# Fitting a nanobody to a Photobacterium cytoplasmic protein

How can a binder cover oily side chains when charged and polar groups lie right beside them? This site on a cytoplasmic protein from Photobacterium poses that problem across helices, strands and loops.

The target, which may be one domain of the protein: MWTVDQLVEILSKNDQWKIEQTDQTIIIRNQDGVSAYLAIAGEQILVEAPLFPMAMVADIAKLNDMILRTHEMFPLTNISIHTVDGDDYYIAFGSLSSQSKQESIVIEVATLFVNVEGFLDMYQSLLIEA

The starting nanobody (VHH): EVQLLESGGGEVQPGGSLRLSCAASGFHLRFQVMSWYRQAPGKQREWVSEIFLRIYIKYAESVKGRFTISRDNAKNTLYLQMSSLRAEDTAVYYCAKKEWVYRDGYLYHWGQGTLVTVKP

Numbering runs sequentially along each chain and follows no antibody scheme. Of the nanobody's binding loops, CDR1 lies near target D32 and E117, CDR2 meets target M56 and the helix bearing Q124, and CDR3 rests on the target's strands. All structures and outcomes here are computed, not measured, with each effect coming from a comparison of predicted interfaces. Each variant is made from the running best, initially the starting design, and judged against it.

## CDR2 around target M56

What does E50→M do in CDR2? It brings a predicted loss. Binder E50 only grazes target M56, and with methionine there the nanobody cannot be placed reliably. So faint a contact does not explain the result.

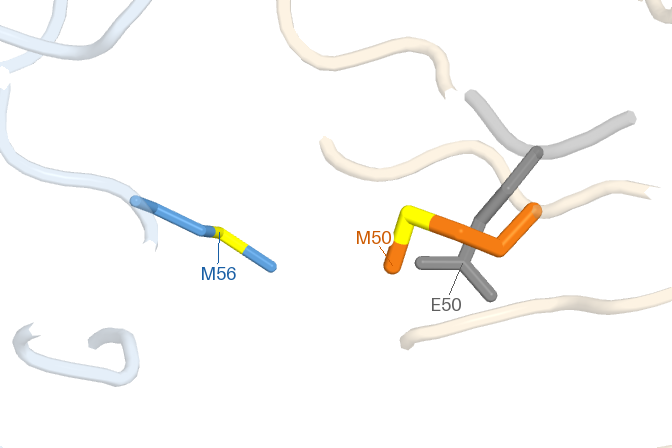
E50→M beside target M56, with the old side chain in gray, the new one in orange and the target in blue. The close-ups each come from a single predicted structure, whose polar contacts are dashed; the text goes by what most predictions agree on, which may be fewer bonds.

How does Y56→I fare in the same loop? The variant scores below the running best. Binder Y56 rests against target M56 and I128, whereas the isoleucine version has no dependable modelled position. A smaller, branched side chain may be unable to span that nonpolar patch.

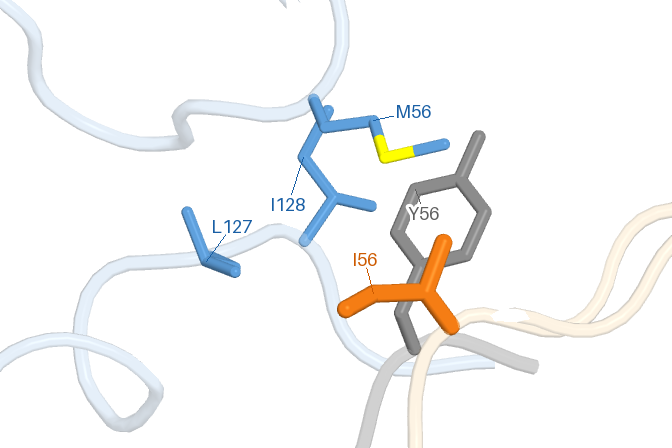
Y56→I with target M56, L127 and I128.

## CDR3 and the strands

What happens when Y102→F removes a hydroxyl from CDR3? Predicted binding is essentially unchanged, and tyrosine stays. Phenylalanine still lies against target Y37, E48, H82 and I91 but gives up the hydrogen bonds to E48 and H82, while binder Y106 loses its bond to target Y89. The ring appears to matter more than the hydroxyl.

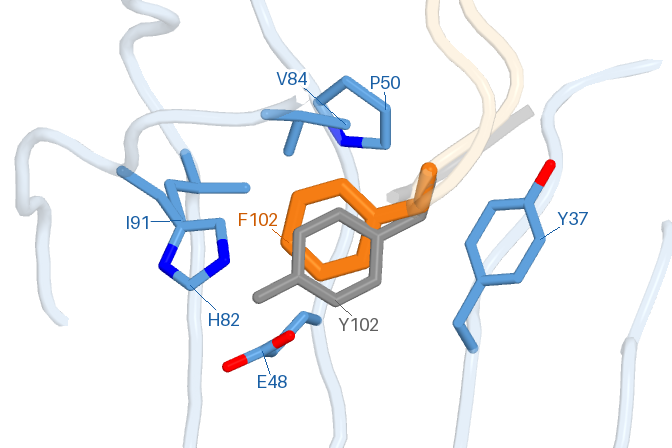
Y102→F among target Y37, E48, H82 and I91.

And R103→W, next door? It scores about level with the running best and is not kept. A hydrogen bond to target H82 gives way to packing against target T25 and Y37, and binder Y106 again loses its bond to target Y89. These changes may roughly cancel.

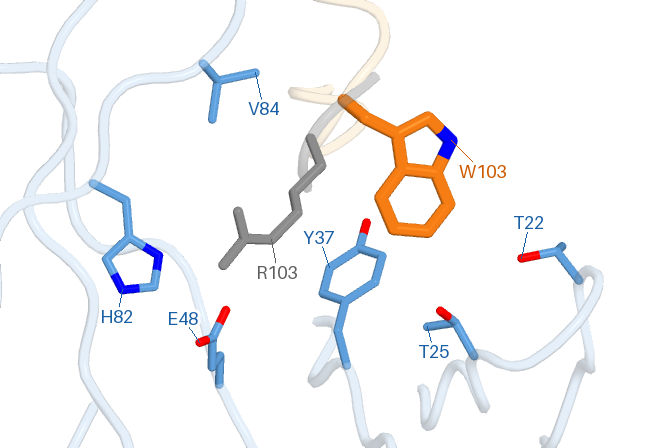
R103→W with target T25, Y37 and H82.

What comes of R30→I/W100→K, in CDR1 and CDR3? The pair is computed to be unfavorable. Binder R30 only brushes target E117, but W100 lies against target P50, Y89 and I91. No trustworthy complex emerges for the variant. Putting a charge on that nonpolar surface is a plausible cause, though neither swap is tested alone.

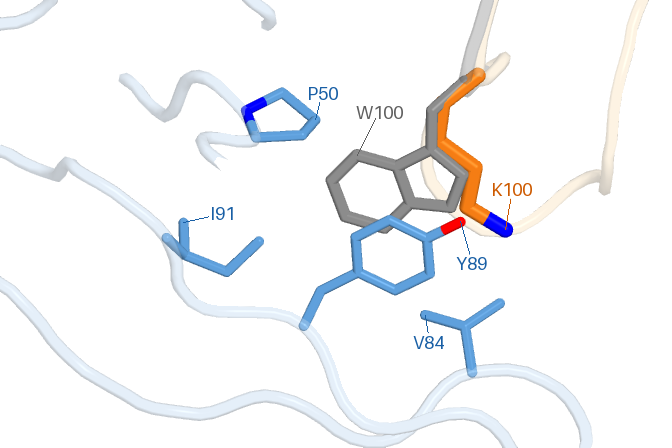
W100→K with target P50, V84, Y89 and I91.

## The Q124 helix and the strand surface

Where does R54→N/G105→W rank? It scores below the running best. Binder R54 in CDR2 has marginal contact with target Q124, as does G105 in CDR3 with target V84, and the variant's placement is uncertain. Replacing flexible glycine can distort a loop, but these contacts do not identify the cause.

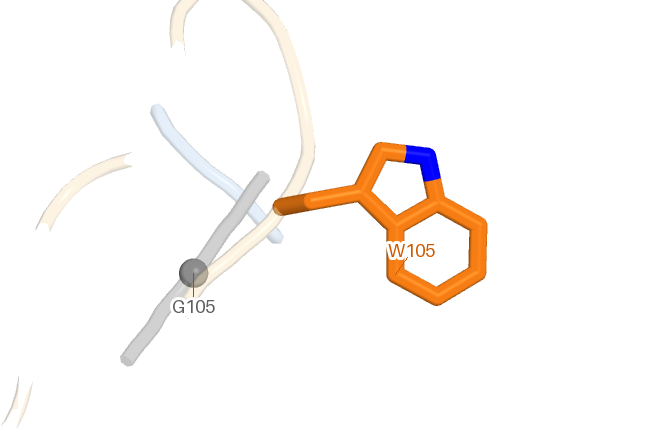
G105→W, with no target residue near enough to be drawn.

What about R54→D by itself? This is a large predicted gain, and the variant becomes the running best. Where arginine hardly reaches target Q124, aspartate packs against it and makes hydrogen bonds to it, including through backbone. Binder R30 also gains a salt bridge to target D121. These additions seem to outweigh the repulsion expected from bringing D54 near that same acidic residue.

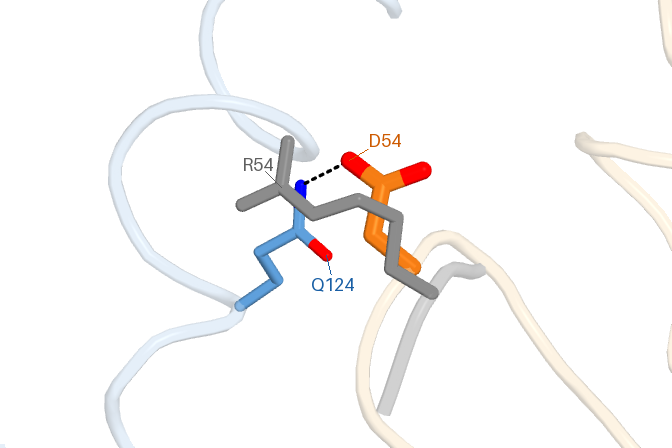
R54→D beside target Q124.

With D54 in place, how does Y56→D/Y102→W perform? Predicted binding is much weaker. In the running best, binder Y56 covers target M56, L127 and I128, while Y102 packs against target Y37 and E48 and hydrogen-bonds to E48 and H82. The variant has no reliable binding geometry. Charge on an oily patch, an oversized ring or both could be responsible.

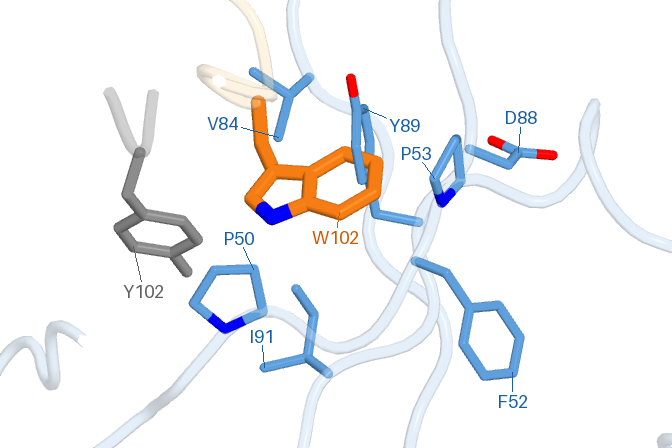
Y102→W, with the variant laid onto the earlier design's pose, near target P50, F52, P53, Y89 and I91.

What does aspartate do at another CDR2 position, in L53→D? The swap is computed to be strongly unfavorable. Binder L53 nestles against target L120 and Q124, and its replacement leaves the complex poorly defined. Aspartate probably pays to shed water here while offering little nonpolar surface in return.

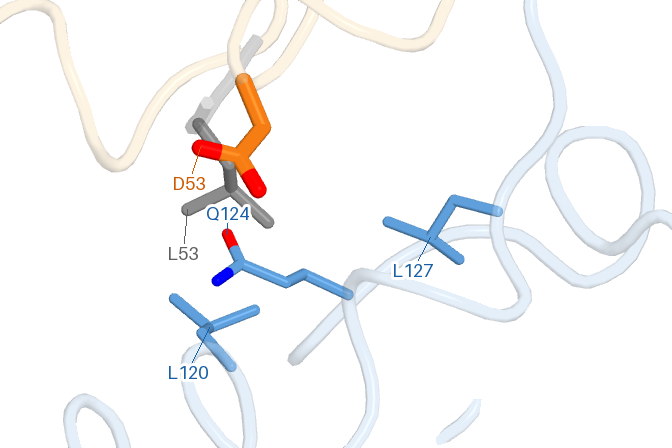
L53→D with target L120, Q124 and L127.

How does Y102→N compare in CDR3? It gives a large predicted loss. Tyrosine packs against target Y37 and E48 and bonds to E48 and H82, while the asparagine variant cannot be positioned with confidence. Since phenylalanine is tolerated, the missing ring is a likelier cause than altered hydrogen bonding.

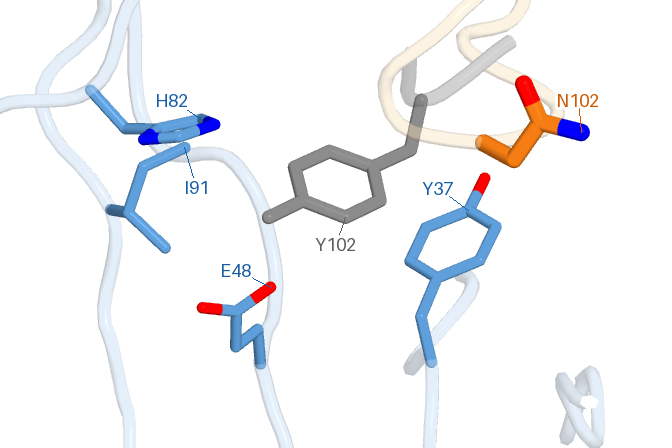
Y102→N among target Y37, E48, H82 and I91.

## CDR1 and the D32 loop

What follows from H28→T in CDR1? Predicted binding is much stronger, making this the running best. Threonine keeps histidine's packing and backbone-to-backbone hydrogen bond with target D32 and adds another hydrogen bond to it. A short hydroxyl side chain suits a carboxylate, which may explain the gain. Contacts also shift elsewhere: binder I55 reaches target I128, binder F52 and I57 part from target F52 and A130 respectively, and binder Y106 loses its bond to target Y89.

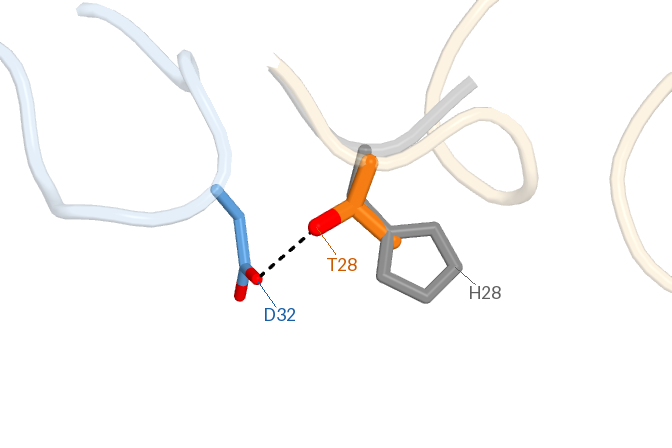
H28→T beside target D32.

How does F31→L/Q32→F fare further along the loop? It scores above the running best, and both swaps are carried forward. Binder L31 keeps contact with target D32 and E117 but lets go of V34. Binder F32 now covers target G33 and V34, where glutamine had only skimmed G33, and binder R30 gains a salt bridge to target E117. The ring may be better placed at position 32, but neither swap can be credited alone.

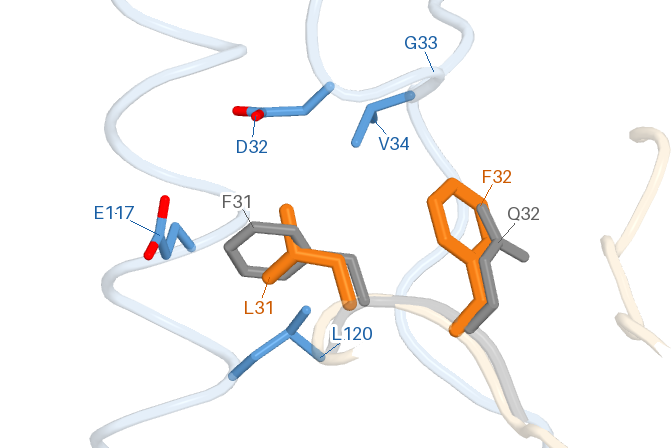
F31→L/Q32→F with target D32, G33, V34 and E117.

## The patch at target M56 and L127

What is the effect of F52→N in the binder's CDR2? The variant scores far below the running best. The phenylalanine sits against target M56 and L127, and without it no convincing arrangement is predicted. A small polar amide is presumably a poor partner for these greasy side chains.

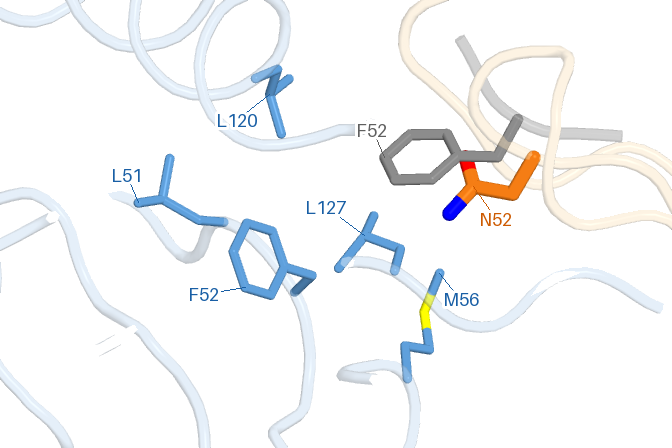
Binder F52→N with target L51, F52, M56, L120 and L127.

And Y56→Q nearby? A large predicted loss follows. Glutamine still touches target L127 and I128 but lacks tyrosine's contact with M56. Binder V33 also leaves target M56, and binder I55 loses its packing and backbone hydrogen bond with target Q124. Together with the isoleucine result, this suggests that the ring both covers the patch and helps seat its neighbors.

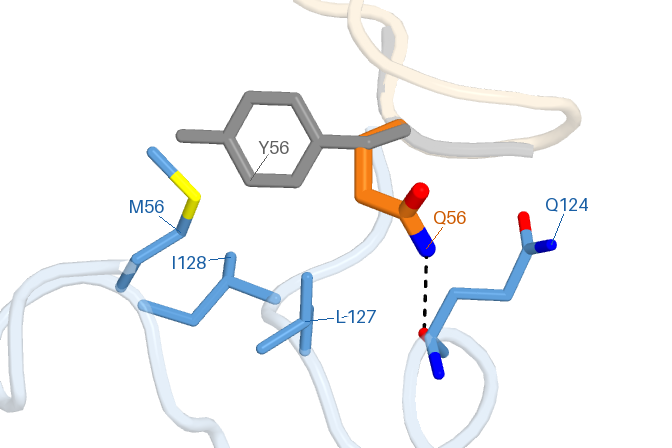
Y56→Q with target M56, Q124, L127 and I128.

## Across the binding loops

What does L31→N/W100→Y do to CDR1 and CDR3? The combination is computed to be highly unfavorable. Binder N31 trades packing against target D32 and E117 for contact with V34 and a hydrogen bond to E117. Binder Y100 keeps target P50 and Y89 but misses I91.

Elsewhere, binder R30 loses its bridge to target E117, and binder I55 loses its backbone bond to target Q124 and its contact with I128. New packing of binder I57 on target A130 and binder R103 on target V84 apparently does not compensate. Either swap could be the cause.

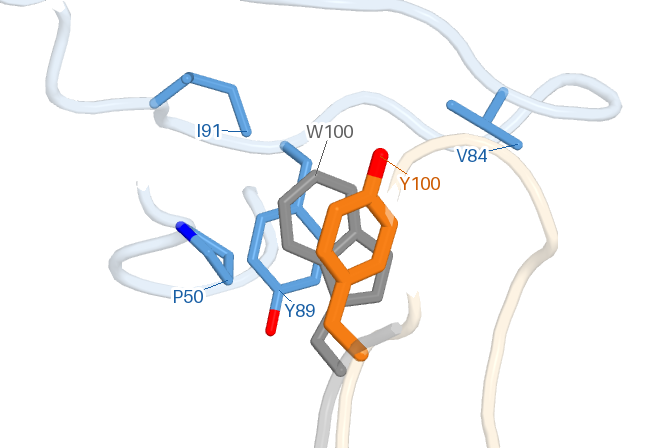
W100→Y with target P50, V84, Y89 and I91.

How does Y102→F behave in the present running best? It is computed to be about neutral, so tyrosine remains. Tyrosine here touches target Y37, E48, H82 and I91 and bonds to H82, whereas phenylalanine retains only Y37. The contacts do not explain why this costs so little.

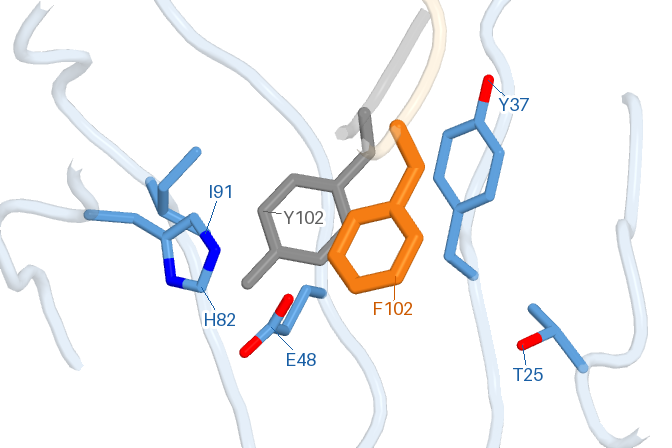
Y102→F with target T25, Y37, E48, H82 and I91.

What results from L31→I/D54→Y, in CDR1 and CDR2? Predicted binding is far weaker. Binder I31 holds on to target D32 but loses E117. Binder Y54 keeps the packing and backbone bond with target Q124 and removes the like charge near target D121, yet lacks aspartate's additional hydrogen bond to Q124. Either lost contact may matter, and the pairing does not separate them.

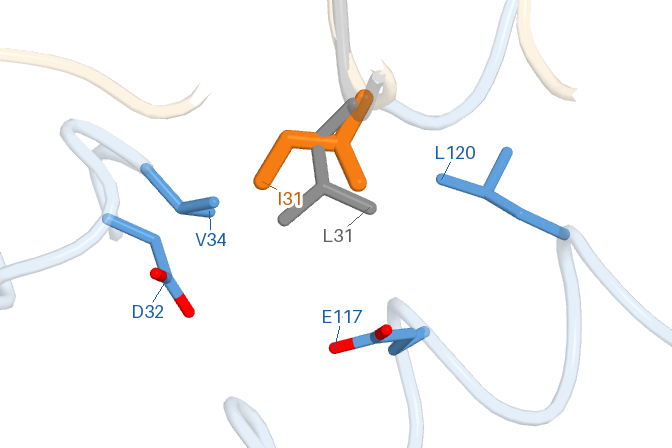
L31→I with target D32, V34, E117 and L120.

## The whole interface

Which design ranks highest? It carries H28→T/F31→L/Q32→F/R54→D, scores far above the start and has a confidently predicted interface.

Its sequence: EVQLLESGGGEVQPGGSLRLSCAASGFTLRLFVMSWYRQAPGKQREWVSEIFLDIYIKYAESVKGRFTISRDNAKNTLYLQMSSLRAEDTAVYYCAKKEWVYRDGYLYHWGQGTLVTVKP

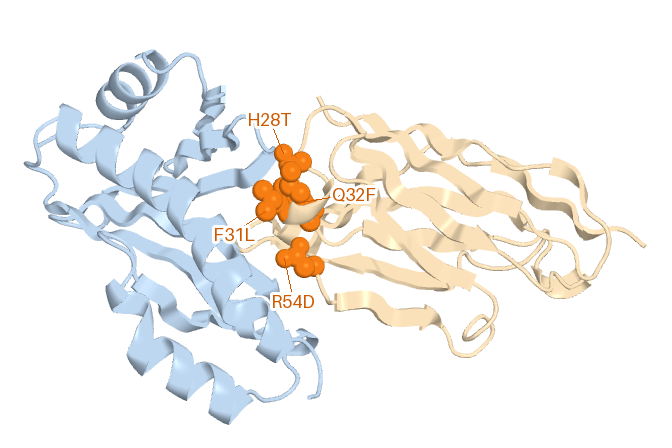
The whole complex, with the target in pale blue, the binder in pale orange and side chains that differ from the start as orange spheres.

What does this target want from a binder? In CDR2, the predictions favor aromatic F52 and Y56 over the patch formed by target M56, L127 and I128, and nonpolar L53 against target L120 and Q124. Beside them they favor aspartate at position 54, hydrogen-bonded to target Q124 despite the nearby negative charge.

In CDR1, they favor a small hydrogen-bond donor, T28, at target D32, and the combination of L31 and F32, with binder R30 modelled as bridging target E117 and D121. In CDR3, they favor tyrosine or phenylalanine at position 102, against target Y37. They also support keeping W100 on target P50, Y89 and I91, although it is only ever changed alongside another residue. Binder position 103 accepts either arginine or tryptophan.

The clearest swaps to avoid, by these predictions, put an amide or acid in place of binder F52, L53, Y56 or Y102. Nonpolar character alone is not enough, since methionine at binder position 50 and isoleucine at 56 both bring predicted losses. The favored pattern keeps broad nonpolar side chains on the oily patches and places short polar ones where a hydrogen-bond partner is within reach.